# Side-chain replacements in a nanobody against a DUF4406 protein

The nanobody covered a patch of loop and helix on a DUF4406 domain-containing protein from Candidatus Thorarchaeota, where hydrophobic side chains lay among lysines and glutamates. All structures and outcomes were computed, and none was measured in an assay.

Target sequence: MKSMKIYVAGPYSGSTLEEIQENVRRAMEAGLKIWKKGHFPYIPHLTHWPDMLARELEIEMDWEDYMNWHAPWVDHCDALFLLAESKGALLEYNRVKKDGKLVFHTLEEIPSVERALTWAQDCISDDI

Starting nanobody: EVQLVESGGGLVQAGGSLRLSCVASGITISGDQMAWYRQPPGNERDWVATIKGDILLYADSVKGRFTVSRDNAKNTLYLQMNSLEPEDTATYYCWDNDKSIWGQGTLVTVSS

Predicted structure:
């Protein structure tokens, strides 16, 4: 099994900033564990920080904007990890299933692999 | 009627082998993401193995001993279990992820 690009799908929204940040933390933790297993996580919850800046700058952003922002990256991933259910996460999950891609419900299901080499690693390894 | 029916469980000595079958009726499992789970006595249901196309995934506890496979012509999922240990004692369940359907389970008992 070679390294996969794995989309981390899970709840973001909450009624308080603290709830949102806890959701972001859970998604980041899952992403780090996926990375340590030799895969390439995509963590959509990282748009938390662009969203905070958008509020500061009075740039209107809504849930639909972020769903559309992430949609091409869902399609670019090889698989999806469903961290927990939410309206947005289930839409992404059902998209990935419809595309015939692999879905994971627990971190145990995600195999540990030797990480595939990247162009970045090639550049770092060069002494020029 | 739509169902998954597991068979092949039973009593086996440690070090022995069993082959479980999961026969699907009323649905076609070809191309679906299928899995085996097990529930040890008094414990939660644990993931064992997943098959999707040519991808085969195994829990660390069963790697090298268990093999998941599918015969699309027979609409059947298999789990070959070798080098069985007492810790493998559980009710084994077949799961079709695409259709969200569980089988009813088959009991495997491994005696020491």
């Amino acid at each position: 099994m070679k390294s996969m690009k794995i989309y981390v799908a899970g709840p973001y929204s909450g009624s308080t900033l603290e709830e949102i940040q806890e959701n972001v933390r859970r998604a980041m933790e899952a992403g780090l564990k996926i990375w340590k297993k030799g895969h390439f996580p995509y963590i959509p919850h990282l748009t938390h920080w662009p969203d905070m800046l958008a509020r500061e700058l009075e740039i209107e952003m809504d849930w639909e904007d972020y769903m559309n922002w992430h949609a091409p990256w869902v399609d670019h991933c090889d698989a999806l990890f469903l961290l927990a259910e939410s309206k947005g996460a289930l839409l992404e999950y059902n998209r990935v299933k419809k595309d015939g891609k692999l879905v994971f419900h627990t971190l145990e299901e995600i195999p540990s692999v030797e990480r595939a080499l990247t162009w970045a690693q090639d550049c770092i390894s060069d002494d020029i | 009627e739509v169902q998954l029916v597991e068979s092949g469980g039973g009593l086996v000595q440690a070090g022995g082998s069993l082959r479980l079958s999961c026969v699907a009726s009323g649905i076609t499992i070809s191309g679906d993401q299928m899995a085996w789970y097990r529930q040890p006595p008094g414990n939660e249901r644990d993931w064992v193995a997943t098959i999707k196309g040519d991808i085969l995934l195994y829990a660390d506890s069963v790697k090298g001993r268990f093999t998941v496979s599918r015969d699309n012509a027979k609409n059947t999922l298999y789990l070959q279990m070798n080098s069985l240990e007492p810790e493998d004692t559980a009710t084994y369940y077949c799961w079709d992820n695409d259709k969200s359907i569980w089988g009813q389970g088959t009991l495997v008992t491994v005696s020491s």

The patch comprised the target's Met1, the loop from Gly100 to His105, Pro111, and the helical residues Tyr93, Lys97, Glu108 and Glu109. Numbering is sequential along each chain and follows no antibody scheme. Each variant was built from and compared with the incumbent, the best design so far, and every replacement was in the binder.

## 1. Positions 50 and 57

The first variant had lysine in place of Thr50 and phenylalanine in place of Leu57, both in CDR2. Thr50 had grazed target Glu109, while Leu57 had packed against target Met1, Phe104 and Pro111. The predicted verdict on binding was strongly unfavorable. No reliable pose emerged; either larger side chain may have crowded the interface.

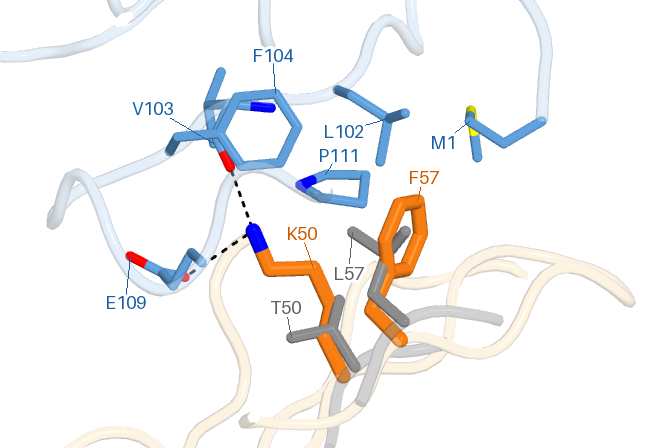
Phenylalanine in place of Leu57 and lysine in place of Thr50 near target Met1, Phe104, Glu109 and Pro111, with old side chains gray, new ones orange and target residues blue. Dashes in these pictures mark polar contacts in a single prediction; a bond that most other predictions lack is treated as absent in the text.

## 2. Positions 55 and 59

In CDR2, leucine stood in place of Ile55, which had packed on target Met1 and Leu102, and histidine in place of Ala59, which had skimmed target Glu108. For this binder, the pair was predicted to hinder binding. Leu55 kept the same partners and His59 packed on Glu108, so the contacts did not explain the loss.

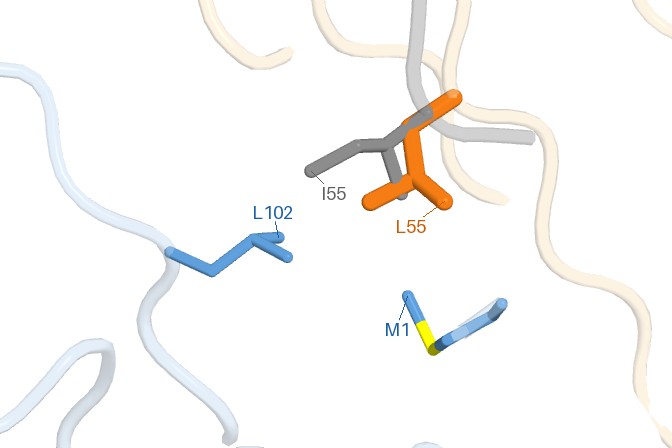
Leucine in place of Ile55, with target Met1 and Leu102.

## 3. Positions 50 and 98

This variant had valine in place of Thr50, at the fringe of target Glu109, and methionine in place of CDR3 Asp98, whose backbone had hydrogen-bonded to target Lys97. Its modelled grip loosened sharply. The complex could not be placed with confidence, and the loss of either polar group might have contributed.

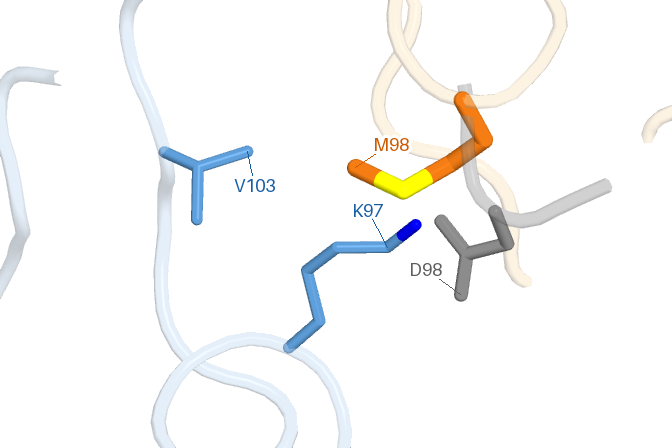
Methionine in place of Asp98, with target Lys97 and Val103.

## 4. Positions 59 and 97

Valine went in place of Ala59, near target Glu108, and aspartate in place of CDR3 Asn97. The asparagine had hydrogen-bonded to target Tyr93 and His105 and, through its backbone, to target Lys97. There was reason to expect stronger binding, and the variant became the incumbent.

Val59 packed on Glu108, and Asp97 kept the hydrogen bonds while adding packing on His105, although binder Leu57 lost target Phe104. A carboxylate probably suited the tyrosine and histidine as a hydrogen-bond acceptor, but the valine's share could not be separated.

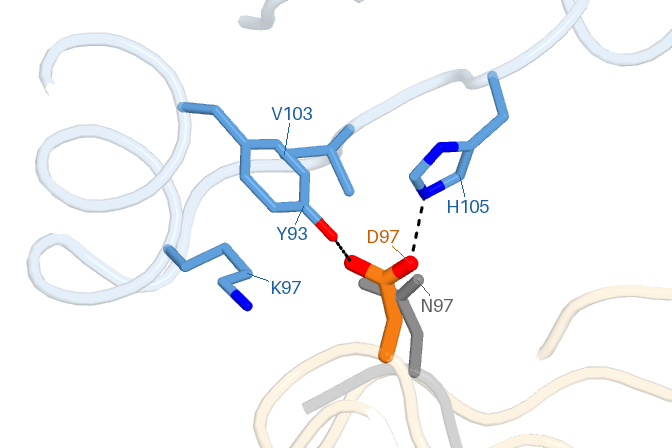
Aspartate in place of Asn97, with target Tyr93, Lys97, Val103 and His105.

## 5. Positions 57 and 100

Methionine was put in place of Leu57, which had rested on target Met1 and Pro111, and phenylalanine in place of CDR3 Ser100, which had brushed target Lys97. The pair seemed to diminish predicted affinity greatly.

Met57 added target Leu102 and Phe104, and Phe100 packed on target Tyr93. Binder Asp97 and Asp98 formed salt bridges with target Lys97, while Asp97 lost its backbone bond to it. The richer contacts did not account for the outcome, though the aromatic ring may have displaced CDR3.

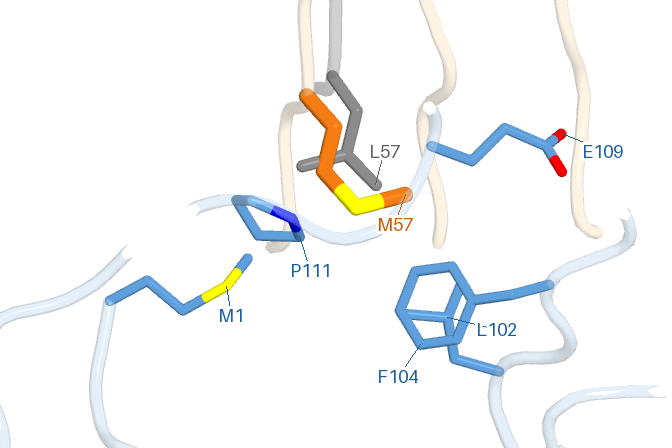
Methionine in place of Leu57, with target Met1, Leu102, Phe104 and Pro111.

## 6. Positions 52 and 55

The variant had arginine in place of CDR2 Lys52 and phenylalanine in place of Ile55. Lys52 had lain along target Gly100, Lys101 and Leu102, hydrogen-bonding to the Gly100 backbone, and Ile55 had touched target Met1. Predicted binding was probably indistinguishable from that of the incumbent, which was retained.

Arg52 also bonded to the Lys101 backbone, Phe55 reached Leu102, and binder Leu57 gained target Leu102 and Phe104. Arginine apparently preserved lysine's role as a long, positive hydrogen-bond donor.

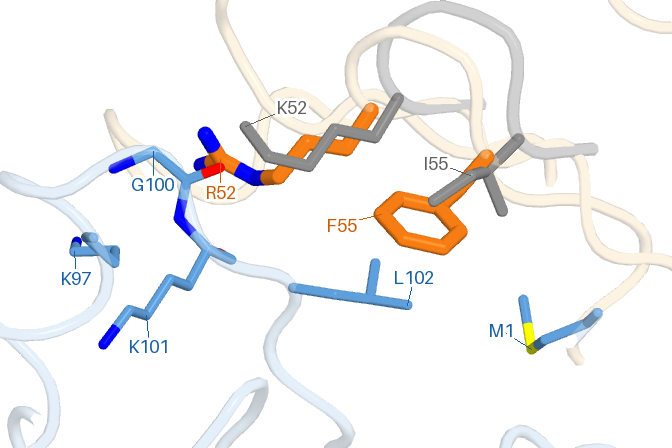
Arginine in place of Lys52 and phenylalanine in place of Ile55, with target Met1, Gly100, Lys101 and Leu102.

## 7. Positions 52 and 59

Glutamate was introduced in place of both Lys52, the partner of the target's Gly100 backbone, and Val59, which had packed on target Glu108. The computed verdict on binding was heavily unfavorable, with no dependable pose. Glu52 could not donate a hydrogen bond to a backbone carbonyl, and Glu59 may have been repelled by Glu108.

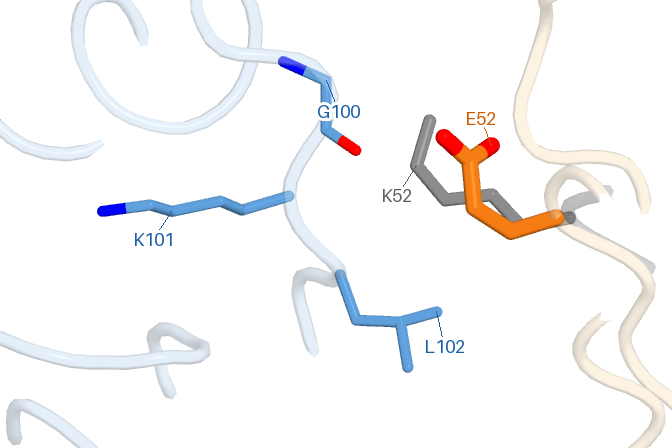
Glutamate in place of Lys52, with target Gly100, Lys101 and Leu102.

## 8. Positions 52 and 57

Here isoleucine stood in place of Lys52, which had followed the target loop from Gly100 to Leu102, and phenylalanine in place of Leu57, beside target Met1 and Pro111. The replacements were predicted to hinder binding severely. The pose was again uncertain, possibly because isoleucine lacked a donor group or because the ring fitted poorly.

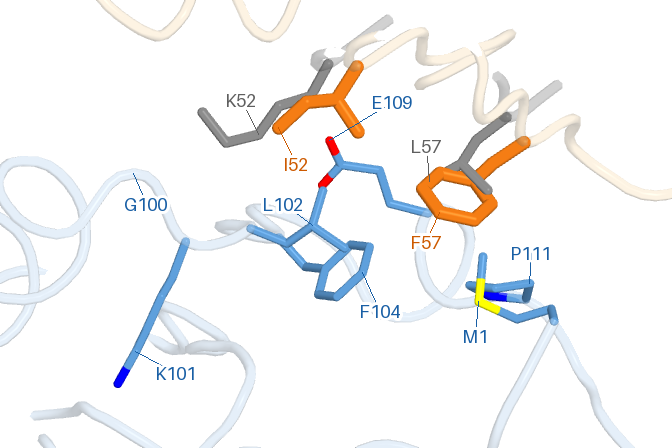
Isoleucine in place of Lys52 and phenylalanine in place of Leu57, with target Met1, Gly100, Leu102 and Pro111.

## 9. Positions 97 and 98

This variant had asparagine in place of Asp97, which had bonded to target Tyr93 and His105, and threonine in place of Asp98. Both backbones had bonded to target Lys97. The predicted grip loosened.

Asn97 lost the Tyr93 bond and the packing on His105, and Thr98 scarcely reached Lys97. Asparagine had bonded to Tyr93 in the starting design, so the amide was capable of that contact but perhaps held it less securely.

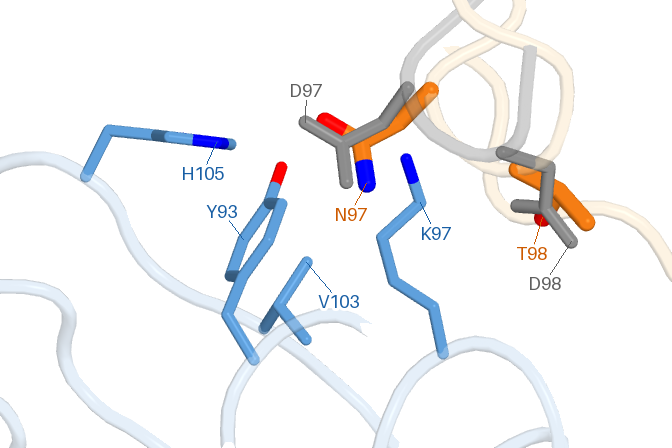
Asparagine in place of Asp97 and threonine in place of Asp98, with target Tyr93, Lys97 and His105.

## 10. Positions 97 and 98

Asparagine in place of Asp97 was next paired with tryptophan in place of Asp98, at the same site beside target Tyr93, Lys97 and His105. Much weaker binding was expected.

Trp98 packed on Lys97 and kept the backbone bond, but Asn97 bonded only to His105, and the binder's framework Tyr37 lost its bond to target Glu109. This variant differed from the previous one only at position 98, suggesting that tryptophan was harder to accommodate than threonine.

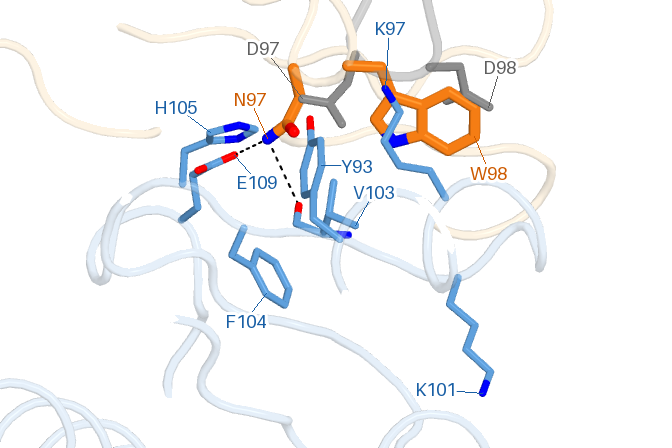
Asparagine in place of Asp97 and tryptophan in place of Asp98, with target Tyr93, Lys97, His105 and Glu109.

## 11. Positions 59 and 97

The variant had isoleucine in place of Val59, which had packed on target Glu108, and glutamate in place of Asp97, which had bonded to target Tyr93, Lys97 and His105. The pair seemed to enhance predicted affinity, and both replacements were carried forward in a new incumbent.

Glu97 kept those bonds and extended its packing to target Val103. Ile59 only grazed Glu108, and binder Tyr37 lost its bond to target Glu109. The extra methylene of glutamate plausibly added nonpolar contact while preserving the carboxylate, although neither replacement was tested alone.

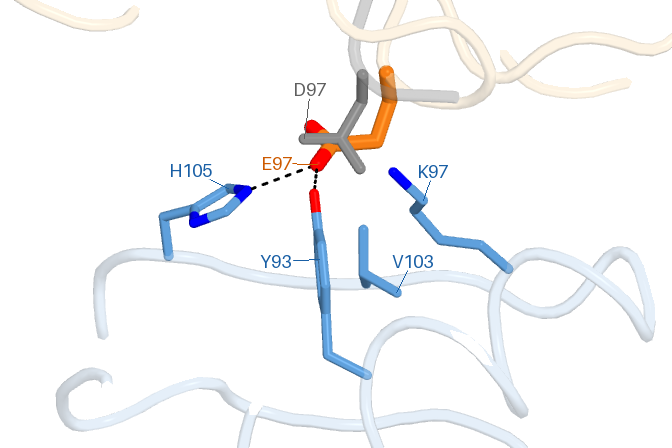
Glutamate in place of Asp97, with target Tyr93, Lys97, Val103 and His105.

## 12. Positions 59 and 98

Alanine went in place of Ile59 and serine in place of Asp98, residues that now only skirted target Glu108 and Lys97, respectively. The variant was flagged as probably far looser than the incumbent. It had no trustworthy pose, a result that such marginal contacts did not explain.

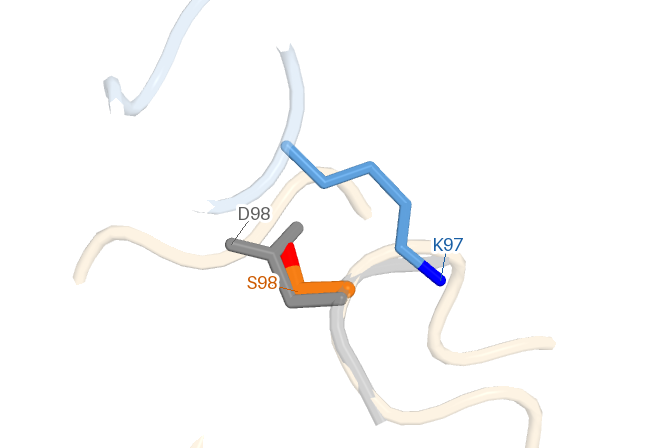
Serine in place of Asp98 near target Lys97, with the variant laid onto the earlier design's pose.

## 13. Positions 57 and 59

This variant had asparagine in place of Leu57, which had packed on target Pro111, and alanine in place of Ile59, near target Glu108. The predicted verdict was strongly unfavorable.

Asn57 kept Pro111 and bonded to the target's Glu109 backbone, while Ala59 remained peripheral. Binder Tyr37 and the backbone of binder Asp60 bonded to Glu109 and Glu108, respectively. These polar gains may not have compensated for the hydrophobic bulk removed.

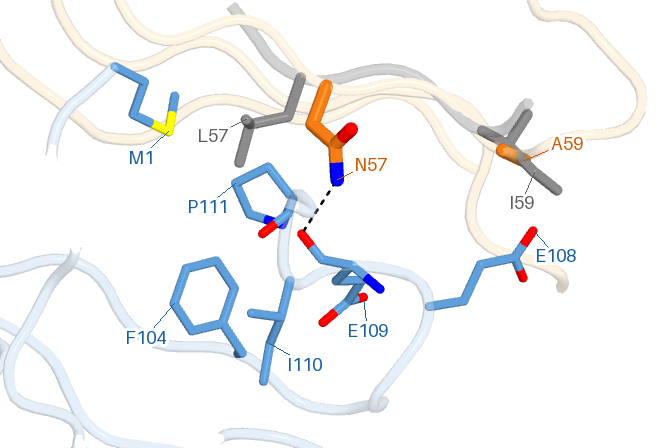
Asparagine in place of Leu57 and alanine in place of Ile59, with target Glu108, Glu109 and Pro111.

## 14. Positions 59 and 97

Lysine stood in place of Ile59, beside target Glu108, and glutamine in place of Glu97, which had bonded to target Tyr93, Lys97 and His105. For this binder, the pair was predicted to hinder binding greatly.

Lys59 formed a salt bridge with Glu108, but binder Asp46 also came close to that like charge. Gln97 packed on target Val103 and His105 without its hydrogen bonds. Binder Ser100 lost a bond to target Lys97, while the binder's Asp98 backbone gained one and its Trp95 met His105. Losing the carboxylate's bonds probably outweighed the gains.

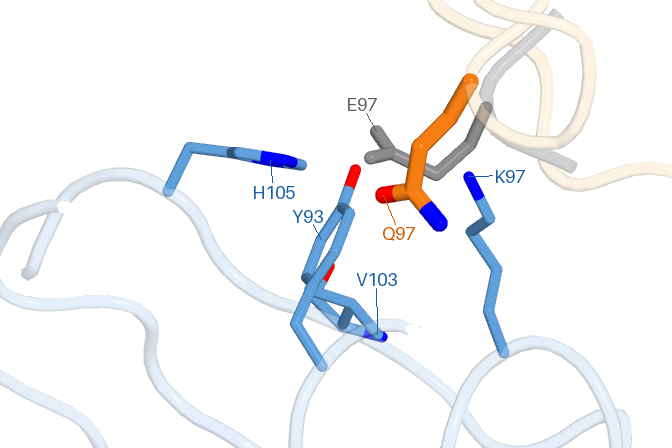
Glutamine in place of Glu97, with target Tyr93, Lys97, Val103 and His105.

## 15. Positions 33 and 59

Asparagine in place of CDR1 Gln33 accompanied alanine in place of Ile59, near target Glu108. Gln33 had packed on target Leu102 and bonded to the backbone of target Val103. The modelled grip loosened drastically, and no pose was well defined. The shorter amide may have fallen short of Val103, but Ala59 had also featured in other large losses.

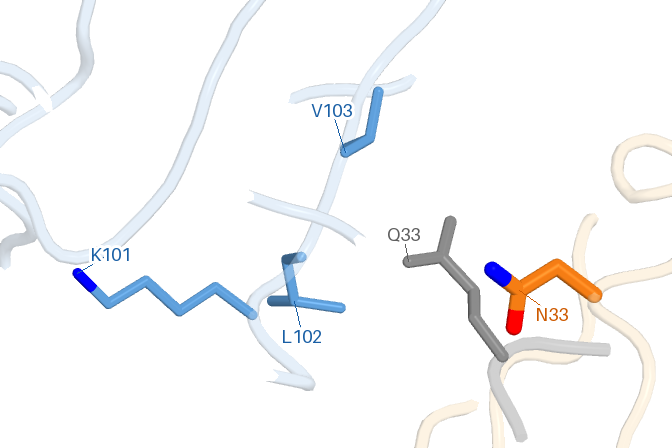
Asparagine in place of Gln33, with target Lys101, Leu102 and Val103.

## 16. Positions 52 and 98

The variant had proline in place of Lys52, which had bonded to the target's Gly100 backbone, and glutamate in place of Asp98, at the edge of target Lys97. There was reason to expect far weaker binding. No credible pose was obtained; proline removed the donor and may also have distorted CDR2.

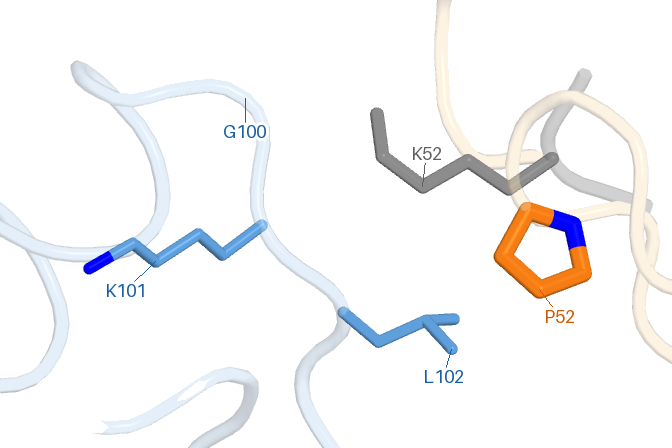
Proline in place of Lys52 near target Gly100, Lys101 and Leu102, with the variant laid onto the earlier design's pose.

## 17. Positions 33 and 57

Leucine went in place of Gln33, the partner of target Leu102 and Val103, and glutamine in place of Leu57, which had rested on target Pro111. Predicted affinity seemed greatly diminished, and the pose was unresolved. Leu33 could not bond to the Val103 backbone through its side chain, and Gln57 presumably suited its nonpolar surroundings poorly.

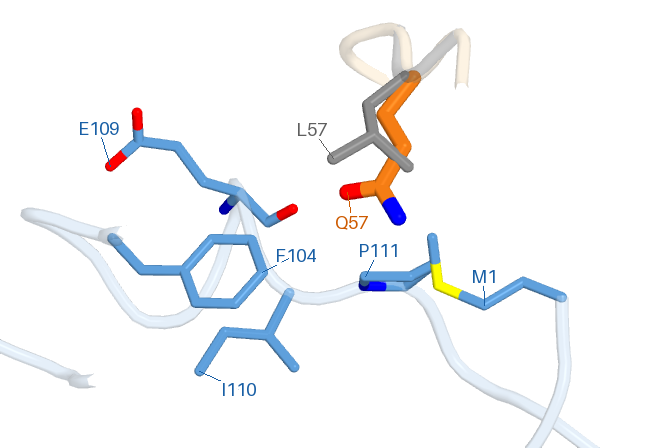
Glutamine in place of Leu57 near target Met1, Phe104 and Pro111, with the variant laid onto the earlier design's pose.

## 18. Positions 55 and 98

Glutamine stood in place of both Ile55, which had packed on target Met1 and Leu102, and Asp98, which had grazed target Lys97. Predicted binding was probably looser than the incumbent's.

Gln55 kept the same partners. Gln98 bonded to the backbone of target Lys97, on which binder Glu97 now packed, while binder Lys52 lost its packing on target Lys101. A polar amide may have been a poor match for Met1 and Leu102.

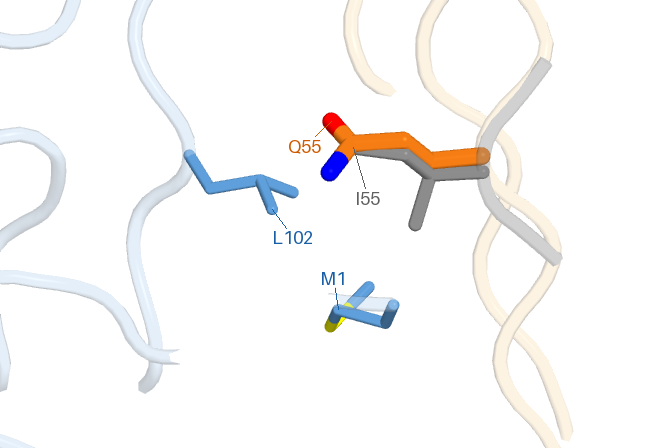
Glutamine in place of Ile55, with target Met1 and Leu102.

## 19. Positions 55 and 98

Leucine was introduced in place of both Ile55, against target Met1 and Leu102, and Asp98, near target Lys97. The computed verdict was neutral, and the incumbent was retained.

Leu55 kept its partners, and Leu98 packed on target Lys97 and Lys98. An acid was thus apparently dispensable at binder position 98. The tolerance of Leu55 also hinted that His59 had caused the loss in variant 2.

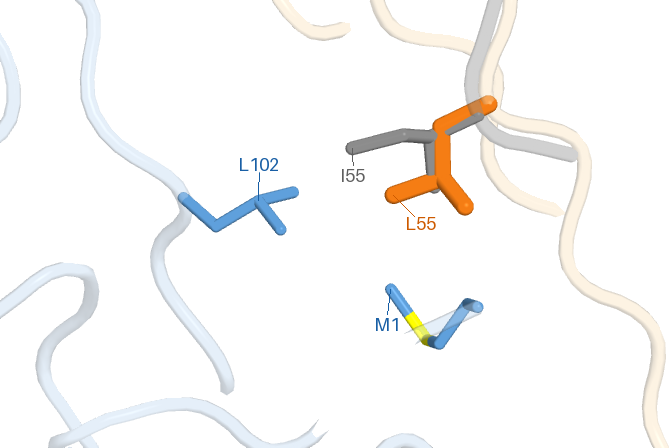
Leucine in place of Ile55, with target Met1 and Leu102.

## The final design

The best design was variant 11, which differed from the start by isoleucine in place of Ala59 and glutamate in place of Asn97. Its predicted binding was far better than that of the starting nanobody, and its interface was modelled with confidence.

Final nanobody: EVQLVESGGGLVQAGGSLRLSCVASGITISGDQMAWYRQPPGNERDWVATIKGDILLYIDSVKGRFTVSRDNAKNTLYLQMNSLEPEDTATYYCWDEDKSIWGQGTLVTVSS

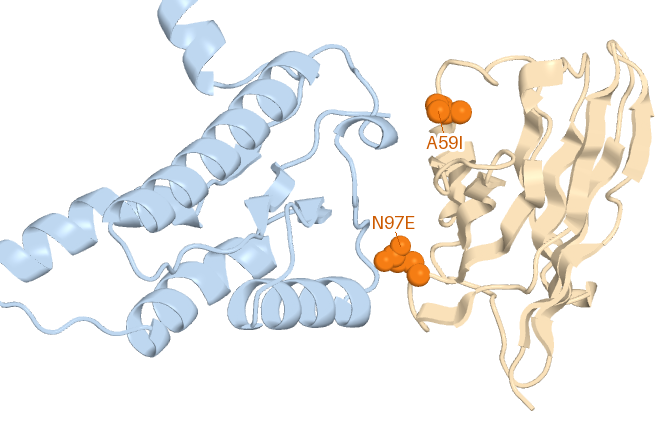
The final complex, with the target pale blue, the binder pale orange and the side chains that differ from the start as orange spheres.

## What the predictions favored

The predictions favored an acid at binder position 97, with glutamate bonding to target Tyr93 and His105 and packing on Val103. They also favored side chains able to hydrogen-bond to the target's loop backbone: glutamine at 33 for Val103, and lysine or arginine at 52 for Gly100. The binder's framework Trp47 packed on target Glu109, and its Ser100 bonded to target Lys97.

Hydrophobic residues were preferred at binder position 55, facing target Met1 and Leu102, and leucine at 57, against target Pro111. Valine or isoleucine at 59 accompanied both gains, despite limited contact with the target. Position 98 tolerated leucine, although its other replacements all appeared in poorer variants.

The predictions argued against replacing Gln33, Thr50 or Leu57, removing the donor at 52, returning to an amide at 97, placing a charge or alanine at 59, or adding aromatic bulk at 98 or 100. Because replacements came in pairs, these preferences remained inferences, and added contacts alone were a poor guide to predicted binding.